# Designing a minibinder against a plant 2-nitropropane dioxygenase

The target is a 2-nitropropane dioxygenase from Mesangiospermae, and the sequence used may be only part of the protein.

Target: MGWRGILGFDYGIVQAPLGADISGPELVAAVANSGAIGLLRAPDWESPEYLRELIRKTRTLTDKPFGIGVVLAFPHEENLNVILDEKVALLQVYWGVFPKELVLQAHAAGVKVVHQVS

Starting design, a 94-residue minibinder: SKNYDFVATTKVPLPDDGPLYSGGFEFEDKKKGLYVQANILFARDKQELMVLVVFVKKNKKPLAKLATFTVPKGETSVTLTVKANDDDIVISVN

The predicted pose of the binder on its target:
Amino acid sequence: MGWRGILGFDYGIVQAPLGADISGPELVAAVANSGAIGLLRAPDWESPEYLRELIRKTRTLTDKPFGIGVVLAFPHEENLNVILDEKVALLQVYWGVFPKELVLQAHAAGVKVVHQVS
Amino acid sequence: SKNYDFVATTKVPLPDDGPLYSGGFEFEDKKKGLYVQANILFARDKQELMVLVVFVKKNKKPLAKLATFTVPKGETSVTLTVKANDDDIVISVN
Repeated sequence: MGWRGILGFDYGIVQAPLGADISGPELVAAVANSGAIGLLRAPDWESPEYLRELIRKTRTLTDKPFGIGVVLAFPHEENLNVILDEKVALLQVYWGVFPKELVLQAHAAGVKVVHQVS
Repeated sequence: SKNYDFVATTKVPLPDDGPLYSGGFEFEDKKKGLYVQANILFARDKQELMVLVVFVKKNKKPLAKLATFTVPKGETSVTLTVKANDDDIVISVN
């Protein structure tokens, strides 16, 4: 199972990870509208209501799928719950351990997971 | 003729070591508030090179553009040119 079939893409090219000050709703929507996969950056701290606002704002700017990047070295449990609840297309994680149980939970919610090692 | 805030030309290797190759570059000029990211994905089964360019300038609407190019079989590299300003991103491969 390659990139084909991920939320309607034949092949997906993904924006490289960027900090929250750059990768906000406007950039992510521009990337999504171009036909690629934009990556919204989750806050470095637990901010579930703010993250939900970011996701919903992005959805006002694009009807295309997009993903969210999460730095695992910071607290992230509540933000991850929002990501899965909102059924974001792609979750990219980096700088930490993402246990198999969370991968299974993401897949059960229909969320694809990518783990970037550096 | 147009003026560009960013122009880059680079050689992109197309290694023969798998079905997919990914690469890219980024540029940041903090004094001008300028950031550029180019992401490259080559799919060998289709001989297709996808280039995603992101252009961010302080106080301006961010731009993104995806372009797809067919690469002739046997090519071991291509020349990629990226130009960007407030209004447009131009991507070319030869």

The binder lays its strands across a largely nonpolar surface. From strand 3, Y35 meets target L18, Q37 hydrogen-bonds to the backbone of target A16, and N39 and L41 rest against target I13. On strand 4, L52 sits among target I13, Q15, V31 and A36. Binder V54, V56, P62 and A64 cover the target helix carrying L27, A30 and V31.

All structures and binding effects here come from computation rather than experiment. Each candidate is built on the best design so far and compared with it, and its replacements are kept only if it ranks better.

## D45V + L52G

With D45V + L52G, predicted affinity falls sharply, and no reliable binding pose emerges. Binder loop residue D45 had hydrogen-bonded to target Y11, which valine's side chain cannot do. Glycine at 52 removes the leucine that bridged target I13, Q15, V31 and A36, probably leaving a cavity and weakening strand 4.

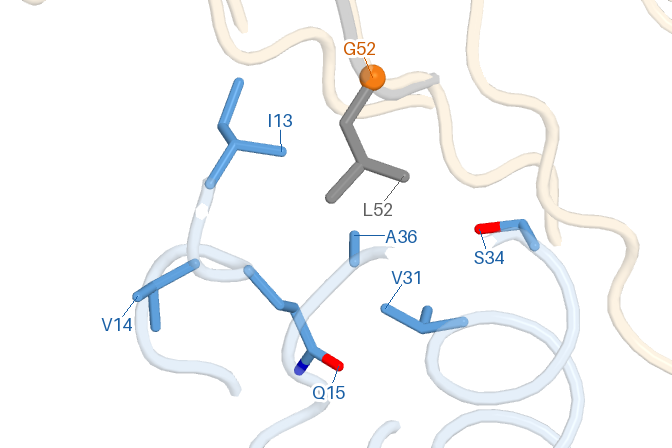
L52G laid onto the earlier pose near target I13, Q15, V31 and A36, with the old side chain gray, the new one orange and target residues blue. Here and below, any dashes link polar atoms that lie close in one sampled model; the description keeps to bonds found in a majority of the models.

## N39Q + V56P + K65Y

The candidate N39Q + V56P + K65Y ranks worse. The longer Q39 reaches the backbone of target V14 and A16, but binder Q37 loses its bond to A16 and Y35 leaves target L18. Proline, a poor fit for most strands, trades target L27 for I22 at position 56. Y65 only grazes target S34, as lysine did. The new hydrogen bonds apparently fail to repay the losses.

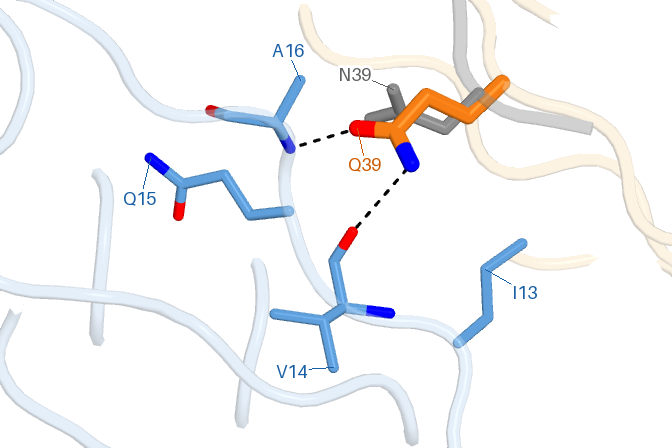
N39Q beside target I13, V14, Q15 and A16.

## L41E + K46R + A64G

L41E + K46R + A64G is predicted to diminish binding. E41 keeps target I13 and forms a salt bridge with target R4, but the binder's loop residue R46 brings a positive charge near that same arginine. On strand 5, G64 lacks the methyl group that fitted against target A30 and V31. Repulsion or lost packing could outweigh the salt bridge.

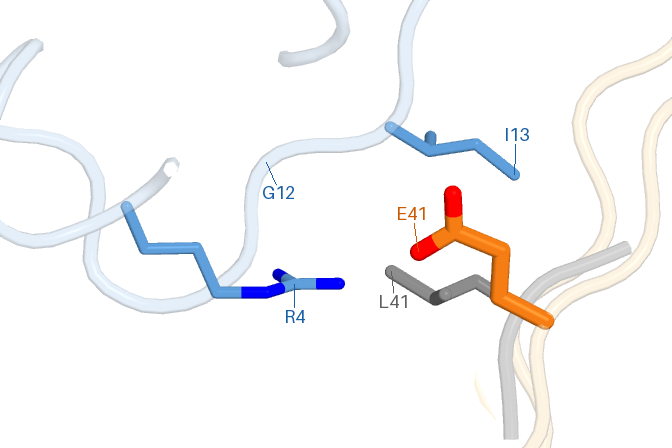
L41E with target R4, G12 and I13.

## Y35E + L41H + L52F

The modelled interface deteriorates severely with Y35E + L41H + L52F, leaving no dependable pose. Binder Y35 and L41 had covered target L18 and I13, nonpolar partners that seem ill suited to glutamate and histidine. Phenylalanine may also be too bulky for the space L52 filled. The three effects cannot be separated.

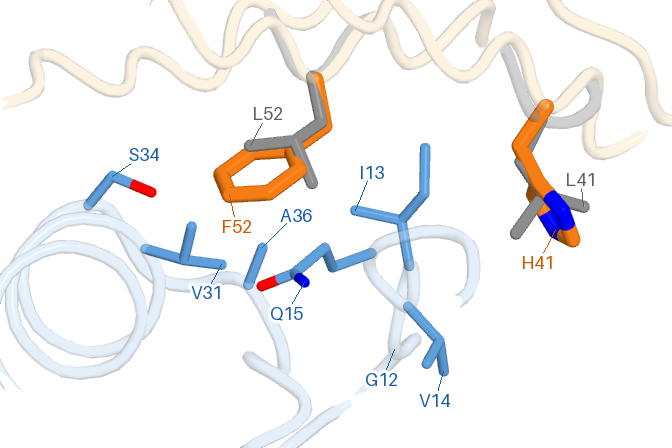
L52F and L41H laid onto the earlier pose near target I13, Q15, V31 and A36.

## L63D + A64I

Predicted affinity drops steeply for L63D + A64I, and the binder has no convincing placement. On strand 5, L63 had only brushed target L27, whereas A64 lay directly against target A30 and V31. Isoleucine may hold the strand away from that helix, and aspartate tends to be a poor strand former.

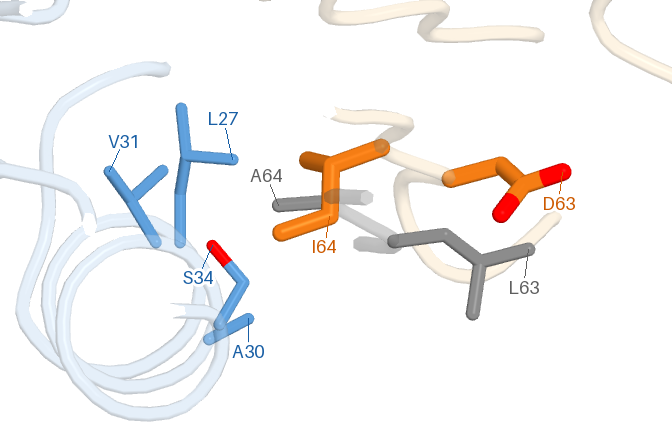
A64I and L63D near target L27, A30, V31 and S34.

## L20I + K65R

L20I + K65R ranks about the same. Neither leucine nor isoleucine at 20, on strand 2, holds a lasting target contact, and R65 skims target S34 as lysine did. These conservative replacements leave the contacts much as they were.

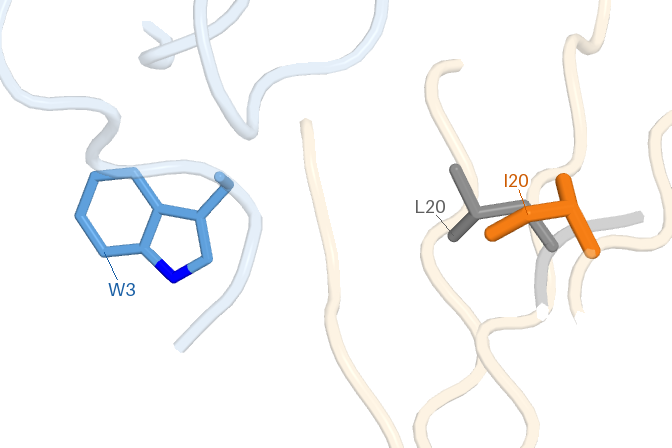
L20I with target W3.

## L41N + D45E + L63S

With L41N + D45E + L63S, predicted affinity is essentially unchanged. N41 stays against target I13 and adds a hydrogen bond to the backbone of target G12. E45 loses the bond to target Y11, and S63 remains peripheral. That loop bond looks dispensable, which points to L52G as the likelier cause of the first candidate's collapse.

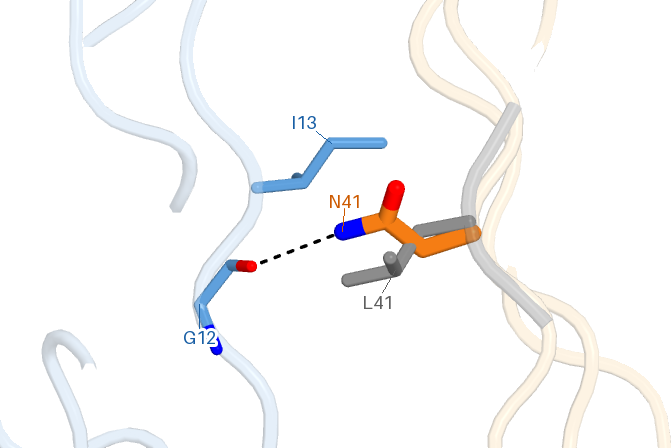
L41N beside target G12 and I13.

## K65A + L66K

The modelled interface holds level with K65A + L66K. Binder position 65 still just brushes target S34. K66 keeps leucine's contacts with target I13, S34 and G35, loses A36, and hydrogen-bonds to the G35 backbone. Lysine's hydrocarbon stem can plausibly stand in for leucine here.

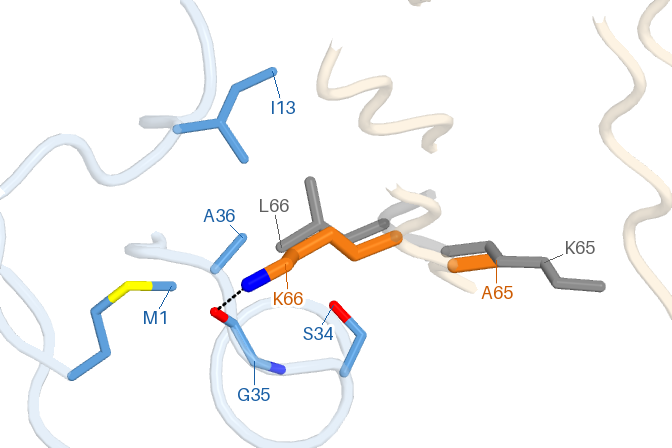
L66K and K65A near target I13, S34, G35 and A36.

## I40V + A64F

I40V + A64F ranks far worse. Position 40, on strand 3, has only marginal contact with target I13 either way. F64 spreads over target L27, A30, V31 and S34, but binder L52 loses target V31 and A36, and V54 loses L27. Despite new contacts from binder L41 and V56, the ring seems to wedge strand 4 off the helix.

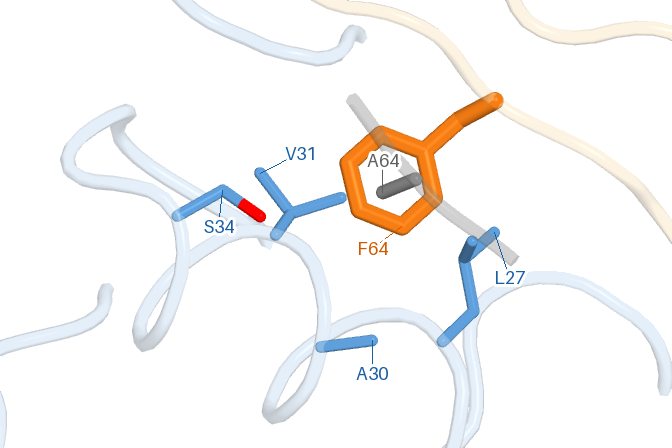
A64F against target L27, A30, V31 and S34.

## V12A + G24T

Predicted affinity rises with V12A + G24T, and both are carried forward. Position 12, on strand 1, stays clear of the target, while T24 on strand 2 lightly touches target A16. Binder M50 gains target G12 and N39 loses I13. These small shifts do not explain the gain, though threonine may steady the strand better than glycine.

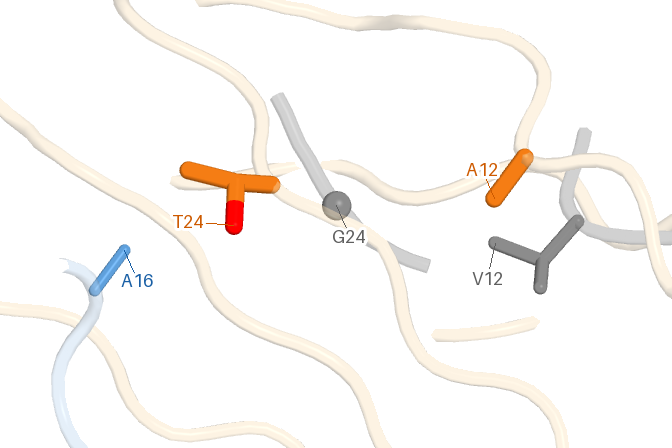
G24T and V12A, with target A16.

## Q37I + E48M + M50W

Q37I + E48M + M50W is predicted to diminish binding greatly, and no trustworthy pose remains. Isoleucine cannot make binder Q37's hydrogen bond to the target A16 backbone. On strand 4, tryptophan may crowd target G12 and I13 where M50 lay, while E48 had no regular contact to lose.

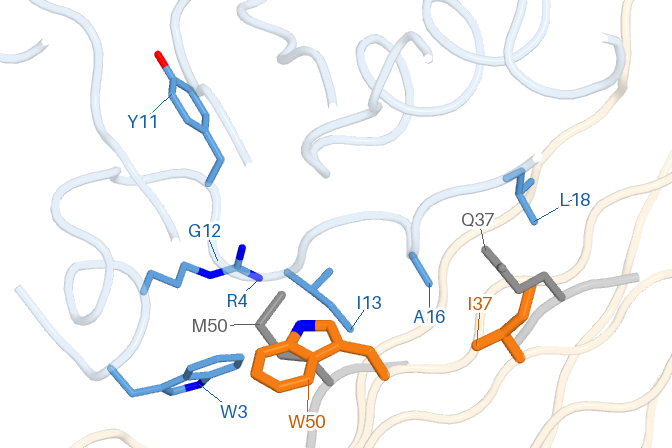
M50W and Q37I laid onto the earlier pose near target G12, I13, A16 and L18.

## L41Y + M50V + A64V

The modelled interface deteriorates badly with L41Y + M50V + A64V. Y41 reaches target W3 and Y11 and bonds to the I13 backbone, while V50 gives up target G12 and I13 for W3. V64 still meets target A30 and V31, but binder L52 loses V31. That loss echoes A64F, suggesting that even modest bulk at 64 displaces its neighbour.

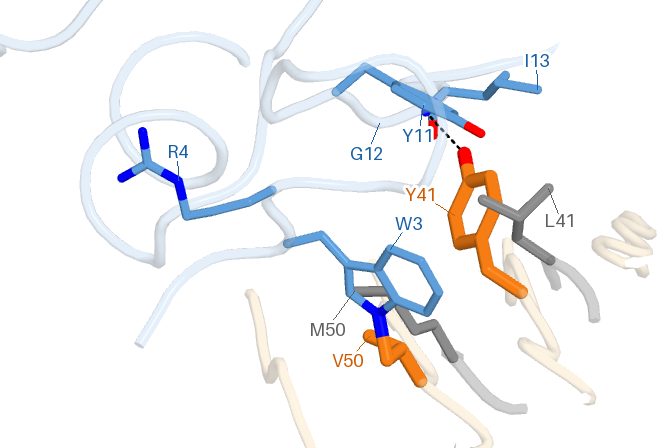
L41Y and M50V near target W3, Y11, G12 and I13.

## S22K + F25T + Y35F

S22K + F25T + Y35F ranks better and becomes the best design so far. F35 keeps tyrosine's contacts with target L18 and I22, so the hydroxyl appears unnecessary on this nonpolar patch. Strand 2 positions 22 and 25 have no persistent target contact before or after, and binder M50 loses target G12. The contacts leave the improvement unexplained.

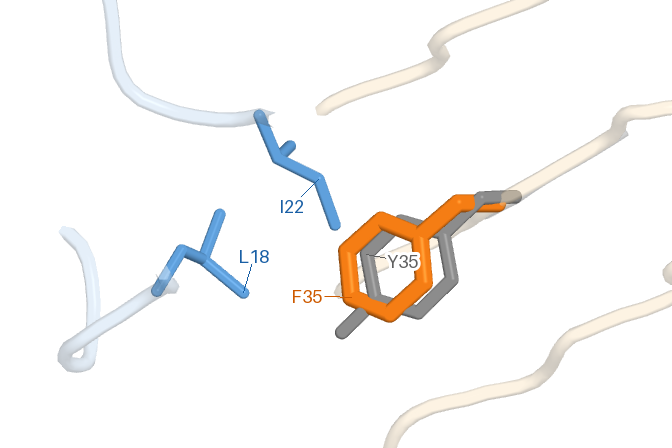
Y35F against target L18 and I22.

## K65P + A67Y

Predicted affinity falls a long way with K65P + A67Y, and the binder finds no credible pose. K65 had only skimmed target S34, and A67 made no stable contact. Since arginine and alanine were tolerated at 65, proline may be disrupting the backbone of strand 5, although the tyrosine could contribute.

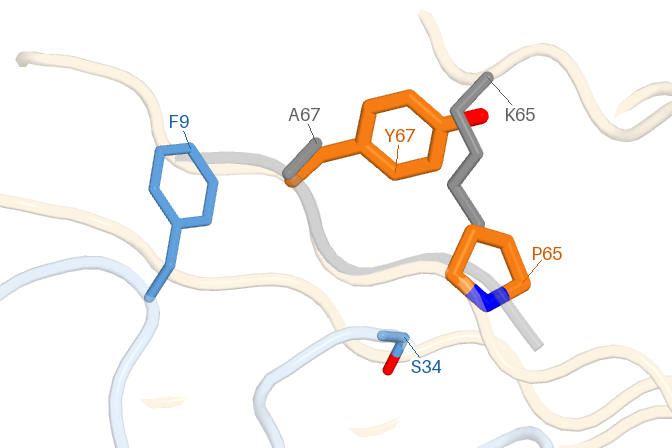
K65P and A67Y laid onto the earlier pose near target F9 and S34.

## L20E + I40V

L20E + I40V leaves predicted binding about where it was. Unlike leucine, E20 touches target G2 and hydrogen-bonds to the W3 backbone, and binder K22 also reaches target W3, without evident benefit. V40 stays marginal to target I13. Its tolerance here suggests that A64F drove the earlier loss with I40V.

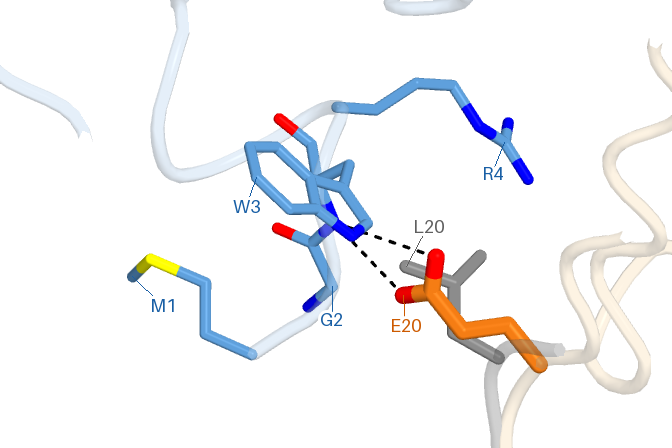
L20E near target M1, G2, W3 and R4.

## M50R + L66A + A67K

M50R + L66A + A67K is predicted to boost binding, and all three are kept. R50 stays against target I13 and forms a salt bridge with target D10. A66 retains target S34 but releases G35 and A36, and K67 remains off the interface. The pose shifts, and binder T10 and K11 on strand 1 now hydrogen-bond to target W3. The gain may owe as much to this rearrangement as to the charge pair.

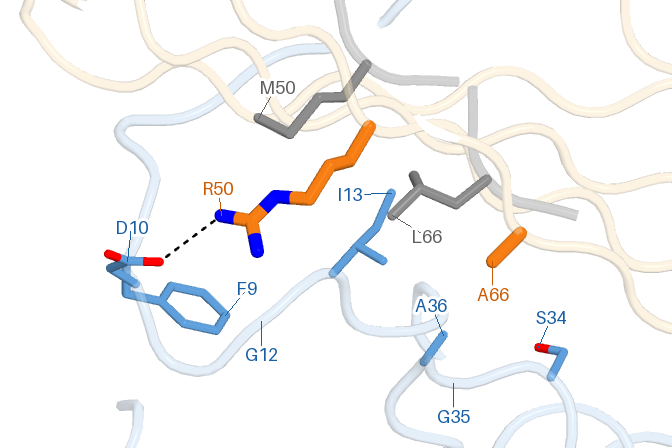
L66A and M50R near target D10, I13, S34, G35 and A36.

## D17N + T24W

The modelled interface improves with D17N + T24W, giving a new best design so far. Binder T24 already shared a backbone hydrogen bond with target R4 and touched R4 and A16. W24 keeps these and extends over target G5 and I6, plausibly reinforcing the strand pairing. Loop residue N17 now grazes target L7. Binder Y21 gains L7 and L41 gains G12, while binder E26 loses a salt bridge to R4, K22 its packing against I6, and N39 its contact with I13.

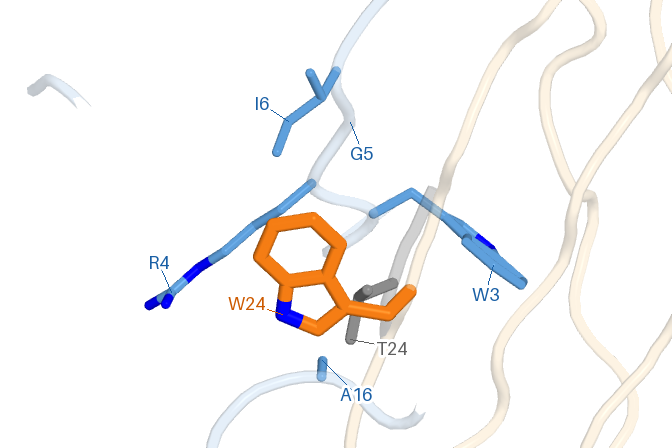
T24W among target W3, R4, G5, I6 and A16.

## A12V + K22S + T25L

A12V + K22S + T25L ranks far worse. Binder A12 and T25 had both touched target W3, with T25 also bonding to the G2 backbone. K22 had paired with the target I6 backbone, lain against F9 and bonded to V14. All these contacts vanish, along with those of binder T10 and K11 to W3, and new ones from W24 and N39 do not compensate. Positions that made no contact when first replaced now appear, as a group, to hold the target's N-terminal segment.

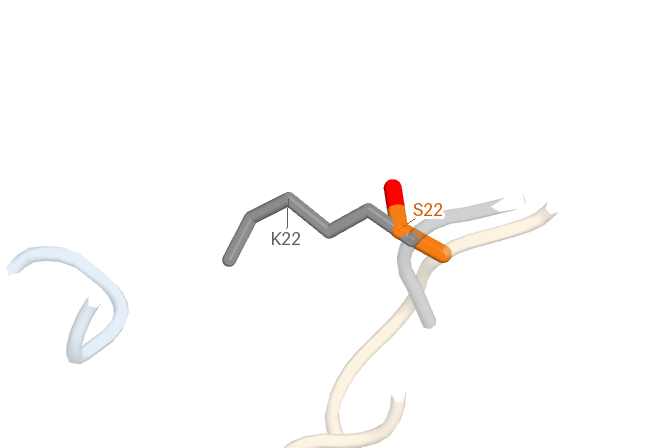
K22S with the old binder laid onto the new pose, where no target residue is close enough to be drawn.

## What this target wants from a binder

The overall best is the design made with D17N + T24W. It ranks far better than the start and has a confidently predicted interface. Its replacements relative to the start are V12A + D17N + S22K + G24W + F25T + Y35F + M50R + L66A + A67K.

Final design: SKNYDFVATTKAPLPDNGPLYKGWTEFEDKKKGLFVQANILFARDKQELRVLVVFVKKNKKPLAKAKTFTVPKGETSVTLTVKANDDDIVISVN

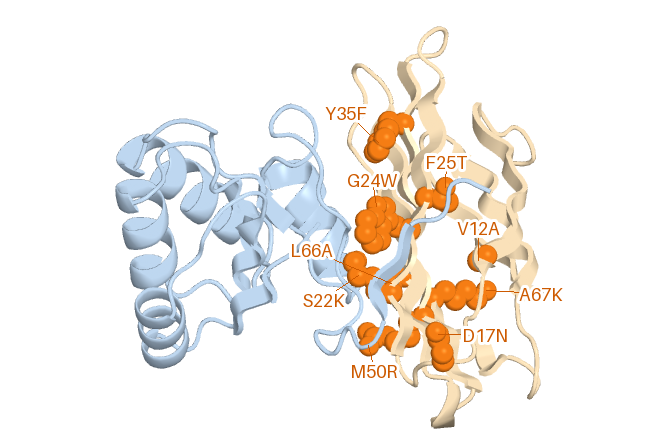
The final complex, with the target pale blue, the binder pale orange and side chains that differ from the start as orange spheres.

The predictions favor a binder that holds two regions, though every candidate combined replacements, so individual preferences are inferred. The first is the target's N-terminal segment. Binder L20, K22 and W24 pair backbone to backbone with target G8, I6 and R4, with a long side chain at 22 and a broad aromatic at 24. Binder T10, a small A12 and a hydrogen-bonding T25 help surround target W3.

The second is the largely nonpolar surface from target I13 to A36. Here the predictions favor an aromatic at binder 35 for target L18 and I22, glutamine at 37 for the A16 backbone, leucine at 52, valines at 54 and 56 for L27, and alanine at 64 against the helix. Arginine suits position 50 beside target I13, although its salt bridge is not among the final contacts. Positions 41 and 66 tolerate some polar side chains.

The predictions argue against enlarging or removing the side chains at 52 and 64, placing proline in the contacting strands, and gaining new contacts at the cost of established packing.